Engineer: The target, an L,D-transpeptidase catalytic domain, presents aromatic rings beside charged side chains and exposed backbone. How does a nanobody cover the greasy parts while satisfying the polar ones?

Target: MIKNKLSRENDEILDYSMFNIDMVEFVNRNKIESKTKYLLITSLTNKYTYVFQRLNSKWDLMYKWRCTVGKPSTPTITGIFNINGRRTAFGTDKYMVKYATRIKDGYYYHSILYDSTGSYVIDDRLGVAISHGCIRLDTNNAKWIYYNIPDGTTVVIK

Starting nanobody: QVQLVESGGGVVQTGDSLMLSCTVSGHTSGISEYGWFRQTPRKQREFVAAIITVEGFTIYGNSVKGRFTVSRDNAKNMVYLRMNSLKPEDTAVYFCAVMTDGGYDDNSAKSYSYWGQGTQVTVSS

Here is the predicted structure of the unmutated complex.
């Protein structure tokens, strides 16, 4: 059983000089490895999540989505991780989220916030740092990751 | 690396409440979920409830939803299961467990890496 020990070590290897400047150049200059044909990048400062697919030995940008990240007192983790596991939904007695895809520990990509029944949106703010650490996406985008991003896919969060 | 010890089991009557506790020790980084399972002698372990680290989201098995509440006290390294409106069908050995790898919607015991020894709950008619 493989643990996530290696994720911290890889963070210090990458050249971040093009990060947030030219994300396509960032991923291709570094020749970032992923066990699948996908690569995920989340920028905590710009509050965007990027989806890359491998085409002809290069990373090609598929999507760029606004996201909400952890607030400063409970920040989203940084580093290099591998997608591992997913849940359709989870919540509290007051609200719930949908289409959760695990990054590491209790950190997930998931939807915006719904009421406890899942019927009504109660907080759809994206592009801000207000979560307790998870990365919130528009529901269709969280759903896309949930169904299309296989386990083992590399995630870089900076 | 993670040790779990359950306590609080016992014999109660139908309709009673009971709170189980799980003391968690060892290296807790890497834990995504704390789970509760239960087992009767002739059946596989049944998922009861889980609490997700970081944001504290919860998941409940259908047979216990609305009656049981899972919670966590990080300062005490404790996980709890409050069981209300107990029924004879809730009679089982209850296990605390941790997930260090990814979990899935089937709430399978196979996704949990470390387990406690269990505590017996018996609900009399």
């Amino acid at each position: 059983m493989i643990k996530n020990k290696l994720s911290r070590e890889n963070d210090e290897i990458l050249d971040y000089s093009m990060f947030n400047i030219d994300m396509v150049e960032f991923v291709n200059r570094n020749k970032i490895e992923s066990k699948t044909k996908y690569l995920l990048i989340t920028s905590l400062t710009n509050k965007y999540t990027y989806v890359f697919q491998r085409l002809n030995s290069k990373w090609d940008l598929m999507y760029k989505w606004r996201c909400t990240v952890g607030k400063p007192s409970t920040p989203t983790i940084t580093g290099i991780f591998n997608i591992n596991g997913r849940r359709t939904a989870f919540g509290t007695d007051k609200y719930m989220v949908k289409y959760a895809t695990r990054i590491k520990d209790g950190y997930y990509y998931h939807s915006i916030l719904y009421d406890s029944t899942g019927s009504y949106v109660i907080d759809d703010r994206l592009g801000v740092a207000i979560s307790h650490g998870c990365i919130r996406l528009d529901t269709n985008n969280a759903k896309w990751i949930y169904y299309n991003i296989p386990d083992g896919t590399t995630v870089v969060i900076k | 690396q993670v040790q779990l010890v359950e306590s609080g089991g016992g014999v109660v009557q139908t309709g009673d409440s009971l709170m189980l506790s799980c003391t968690v020790s060892g290296h807790t980084s890497g834990i995504s979920e704390y789970g509760w399972f239960r087992q009767t002698p002739r059946k596989q372990r049944e998922f009861v409830a889980a609490i997700i680290t970081v944001e504290g989201f919860t998941i409940y098995g259908n047979s216990v939803k609305g009656r049981f509440t899972v919670s966590r006290d990080n300062a005490k390294n404790m996980v709890y299961l409050r069981m209300n409106s107990l029924k004879p069908e809730d009679t089982a050995v209850y296990f605390c467990a941790v997930m260090t790898d990814g979990g899935y919607d089937d709430n399978s015991a196979k996704s949990y890496s470390y387990w406690g020894q269990g505590t017996q709950v018996t609900v009399s008619s």

Analyst: Initially, mostly through CDR2 and CDR3, with residues numbered sequentially along each chain. Every structure and outcome here is computed, with no laboratory measurement behind it.

Engineer: Does I52F+D105N make a better or a worse binder?

Analyst: A far worse one, by prediction, with no reliable pose. Binder I52 originally rests against target F90 and Y108, while binder D105 hydrogen-bonds to target T88 and Y146. Phenylalanine may crowd the rings, and asparagine removes a charge beside target R87, but neither effect is isolated.

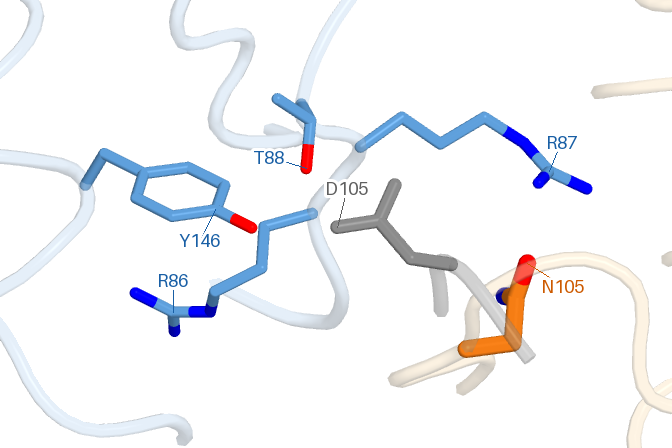
D105N is overlaid on the earlier pose, old side chain gray, new orange, and target R86, R87, T88 and Y146 blue. Throughout, dashed lines are the polar contacts of just the one model drawn; some don't hold up in repeat predictions, and the text doesn't count them.

Engineer: Where does V54G+D105N stand relative to the incumbent, our best design so far?

Analyst: Far behind in the predictions. Glycine removes the side chain that touches target G106 and Y107, and may loosen CDR2. D105N is suspect because both mutants share it, though the accompanying changes could explain each loss.

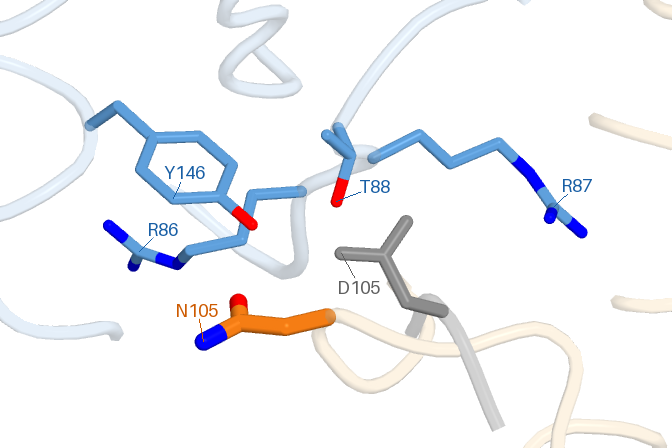
D105N is shown with target R86, R87, T88 and Y146.

Engineer: What happens with S32R+E33D+T58P?

Analyst: Predicted binding deteriorates sharply. Arginine at binder 32 would bring positive charge near target R102, and shortening binder E33 could break its salt bridge to target R87. Proline lacks the amide hydrogen and hydroxyl that binder T58 can offer target G91. Any of these could be responsible.

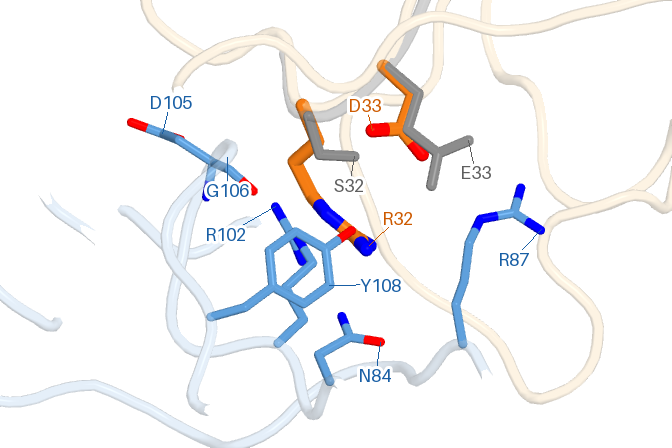
S32R+E33D is overlaid on the earlier pose near target R87, R102, D105 and Y108.

Engineer: Should I be worried or hopeful about S32Q+F57Q+S113A?

Analyst: Worried: binding is predicted to worsen greatly. Binder F57 nestles among target F90, G91, Y95 and V97, where glutamine is plausibly a poor substitute for a ring. Binder S113 has no stable contact, but S32 touches target R102 and D105, so the blame may be shared.

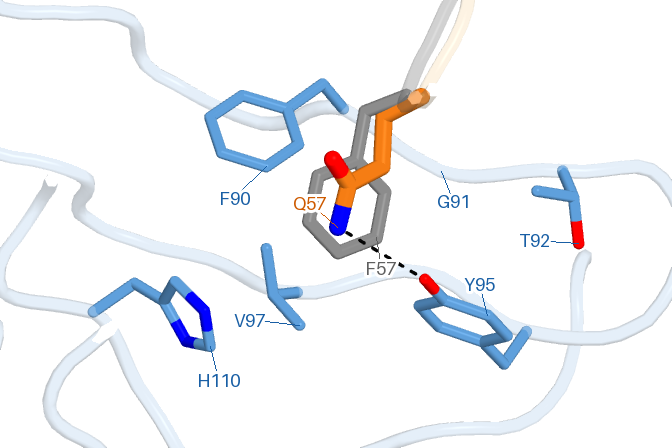
F57Q is shown among target F90, Y95, V97 and H110.

Engineer: What consequence does G102T have?

Analyst: Modelled binding becomes weaker. The backbone hydrogen bond from binder 102 to target N84 disappears, and binder G103 and Y104 lose bonds to target R86, R87 and D151. New links to target R102 and K104 apparently cannot compensate. Glycine probably permits a loop shape that threonine disfavors.

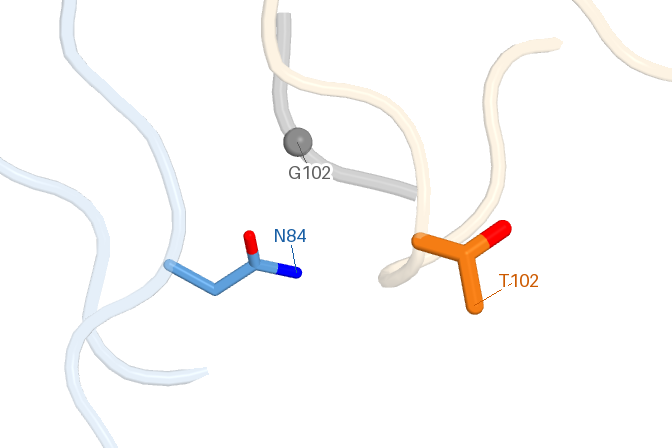
G102T is shown beside target N84, with the old binder overlaid on the new pose.

Engineer: Is the binder better or worse with V54P+N107D+K110E?

Analyst: Much worse, as computed. Proline may distort CDR2 against target G106 and Y107. Binder N107 hydrogen-bonds to target R87, which aspartate could also do, and binder K110 has no lasting contact. With no dependable pose, the cause stays open.

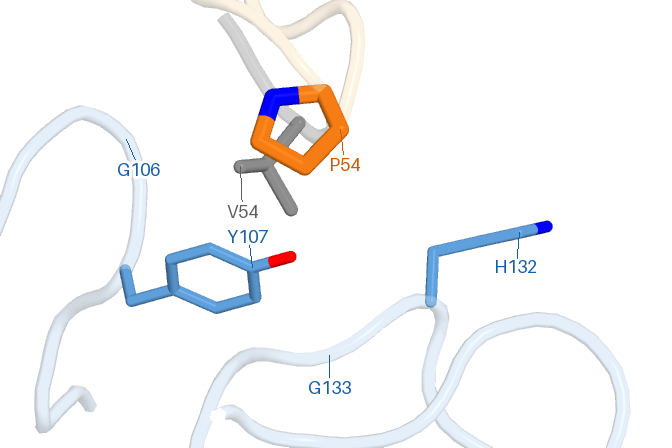
V54P is shown with target G106, Y107, H132 and G133.

Engineer: Where does E55H+Y104D stand?

Analyst: Far behind the incumbent in predicted binding. Binder E55 lies against target H132 and C134, bonding to the latter's backbone, which histidine may not manage. Binder Y104 covers target G85 and R86 and bonds to D151; aspartate loses the ring and could repel that acid.

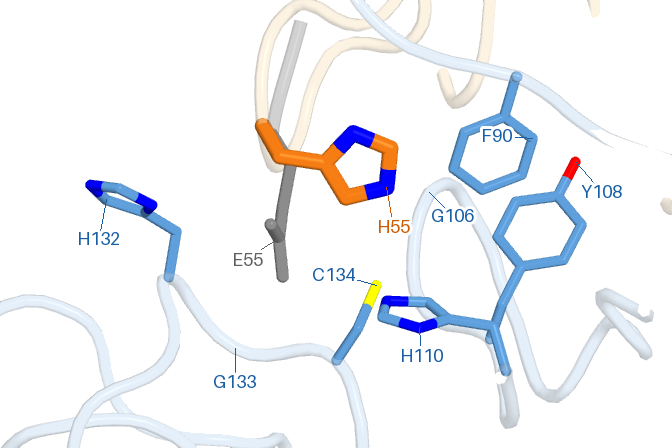
E55H is shown near target H110, H132, G133 and C134.

Engineer: What happens when the binder carries G56N+M99K+D101T?

Analyst: Predicted binding improves, making this mutant the incumbent. Binder T101 gains a hydrogen bond to target D105, N56 only grazes target G91 and T92, and K99 sits near the like charge of target R87. Elsewhere, binder E55 gains bonds to the backbone of target H132 and G133, while binder E33 loses its bond to target Y108. No single change can take the credit.

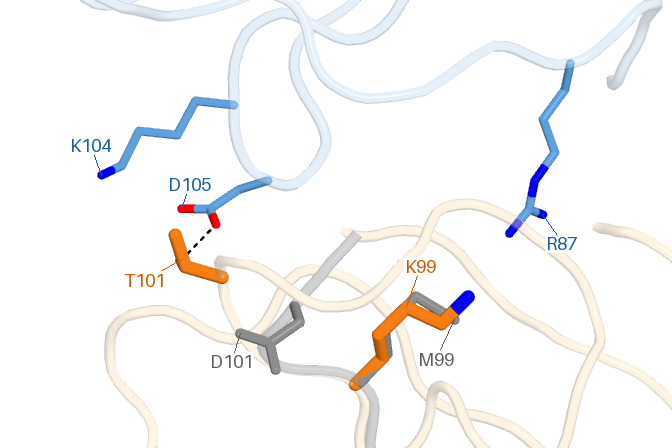
D101T+M99K is shown with target R87, K104 and D105, the old binder overlaid on the new pose.

Engineer: Should E55K+F57S+D105W worry or encourage me?

Analyst: Worry you, since expected binding falls steeply. Lysine reverses the charge facing the backbone of target H132 to C134, and serine removes the ring beside target F90. Tryptophan forfeits the salt bridge that binder D105 now makes with target R87. Each is a plausible cost.

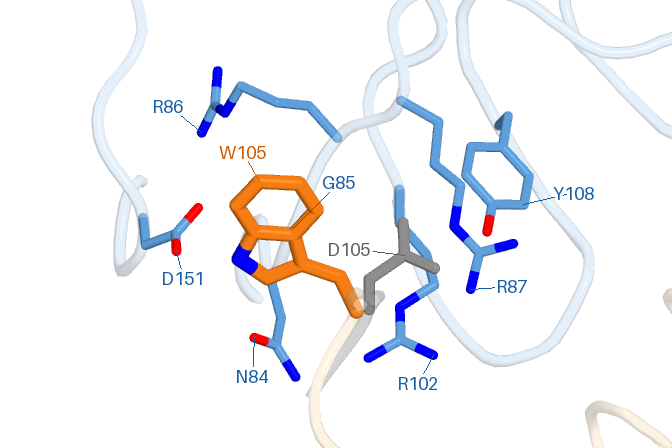
D105W is overlaid on the earlier pose near target R86, R87, R102 and Y108.

Engineer: What consequence does F57Y have?

Analyst: Modelled binding becomes stronger, and the change is kept. The ring retains its contacts with target F90, G91, T92, Y95, V97 and H110 and adds a hydrogen bond to H110. Binder E55 also gains one to target H132. The hydroxyl seems to satisfy a polar partner without sacrificing packing.

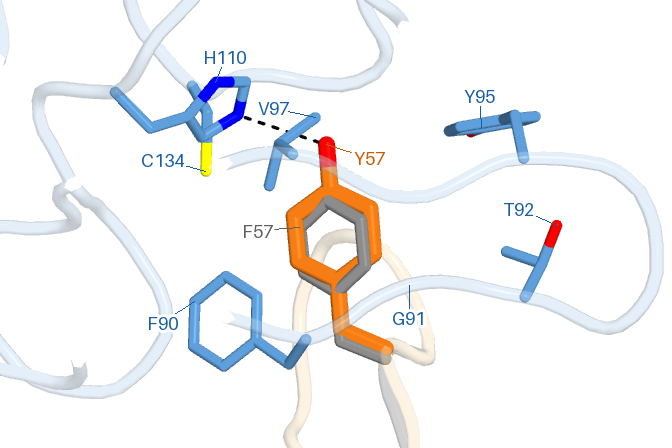
F57Y is shown among target F90, Y95, V97 and H110.

Engineer: Does E55D make a better or a worse binder?

Analyst: A far worse one in the predictions, without a credible pose. Binder E55 bonds to the backbone of target H132, G133 and C134, and to the H132 side chain. Aspartate keeps the charge but is one methylene shorter, suggesting that reach is crucial.

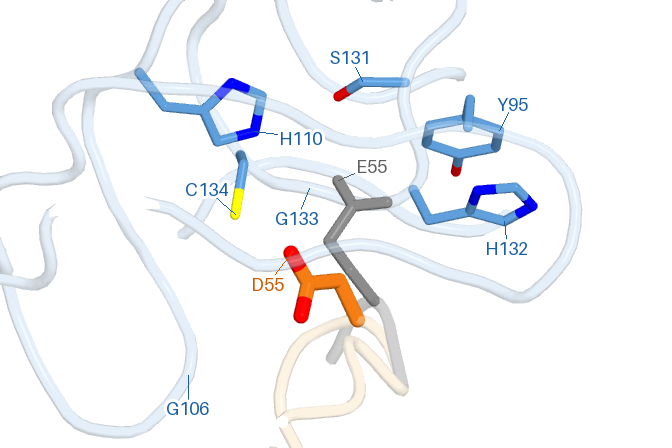
E55D is overlaid on the earlier pose near target H132, G133 and C134.

Engineer: How does E33R+Y57D+D106E compare with the incumbent?

Analyst: It is predicted to trail badly. Arginine replaces the salt bridge to target R87 with likely repulsion, and aspartate puts charge where binder Y57 fills a largely hydrophobic patch. Binder D106 bonds to target R87 through its backbone, so that change is harder to interpret.

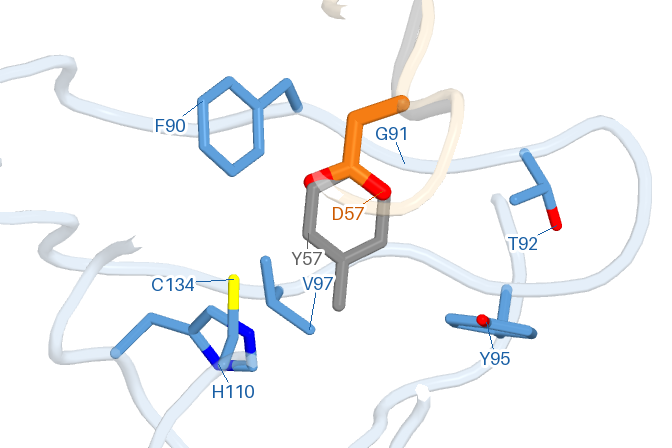
Y57D is overlaid on the earlier pose among target F90, Y95, V97 and H110.

Engineer: What happens with V54L+N56S+Y57F?

Analyst: Computed binding deteriorates severely. Phenylalanine gives up the bond to target H110, yet earlier designs dock with it, so the other changes probably contribute. Leucine may fit poorly against target G106, Y107 and G133, or binder N56 may matter more than its faint contacts suggest.

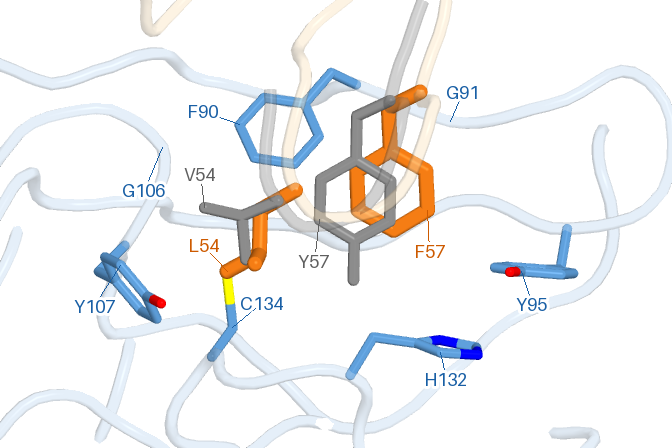
Y57F+V54L is shown with target F90, Y95, G106 and Y107.

Engineer: Is T53V+Y57L cause for concern or for hope?

Analyst: Concern: binding is predicted to be much weaker. Leucine is hydrophobic but offers neither a flat ring nor a hydroxyl for target H110. Binder T53 only brushes target G106 in the incumbent, though losing its hydroxyl could also matter.

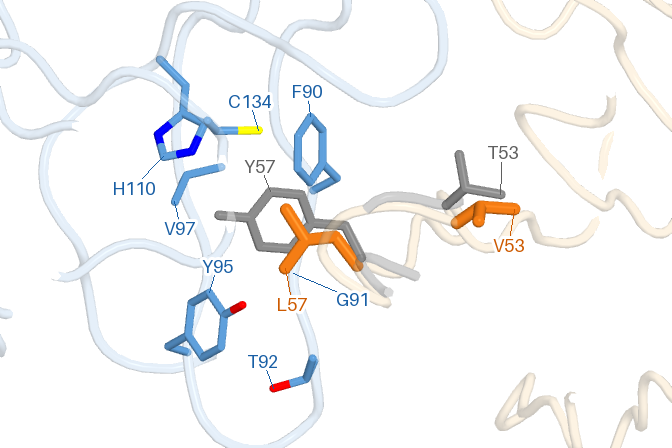
Y57L+T53V is shown with target F90, Y95, V97 and H110.

Engineer: What consequence does K99M+T101D have?

Analyst: Predicted binding strengthens, and this mutant becomes the incumbent. Both changes restore starting residues. Methionine removes the positive charge near target R87, perhaps outweighing the lost bond from binder T101 to target D105, and binder Y104 gains contact with target R86. This hints that G56N drives the earlier gain, though its contacts do not explain how.

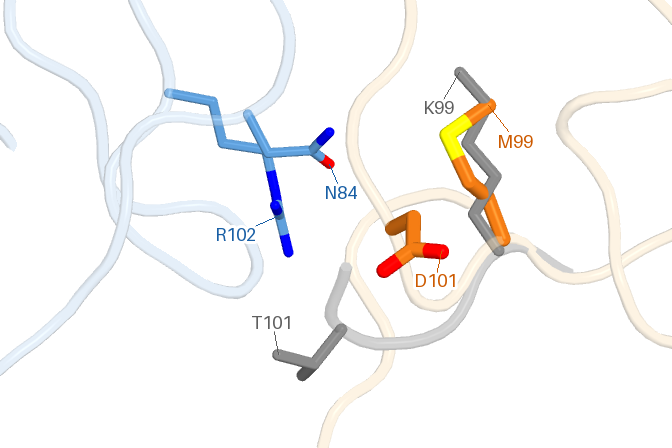
T101D+K99M is shown with target N84 and R102, the old binder overlaid on the new pose.

Engineer: Which design is best overall?

Analyst: The starting nanobody with G56N+F57Y, predicted to bind far better than the start, with a confidently modelled interface.

Final sequence: QVQLVESGGGVVQTGDSLMLSCTVSGHTSGISEYGWFRQTPRKQREFVAAIITVENYTIYGNSVKGRFTVSRDNAKNMVYLRMNSLKPEDTAVYFCAVMTDGGYDDNSAKSYSYWGQGTQVTVSS

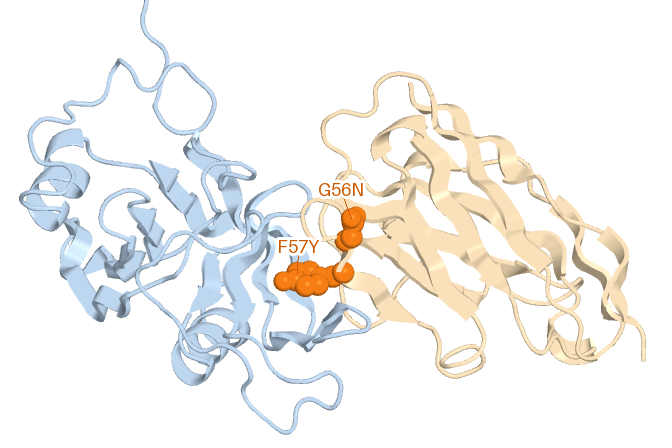
The final complex shows the target pale blue and the binder pale orange, with G56N+F57Y as orange spheres.

Engineer: So what does this target want from a binder?

Analyst: The predictions most clearly favor glutamate at binder 55, long enough to reach the backbone of target H132 to C134; tyrosine at 57, filling the aromatic patch and bonding to target H110; and glycine at 102, beside target N84.

On evidence from combined changes only, they also favor binder N56, aliphatic I52 and V54 against the target's rings, acidic E33 and D105 near target R87, and Y104 reaching target D151. They discourage shortening the acid at binder 55 or putting threonine at 102 and, less certainly, losing the ring at 57 or placing positive charge beside target R87.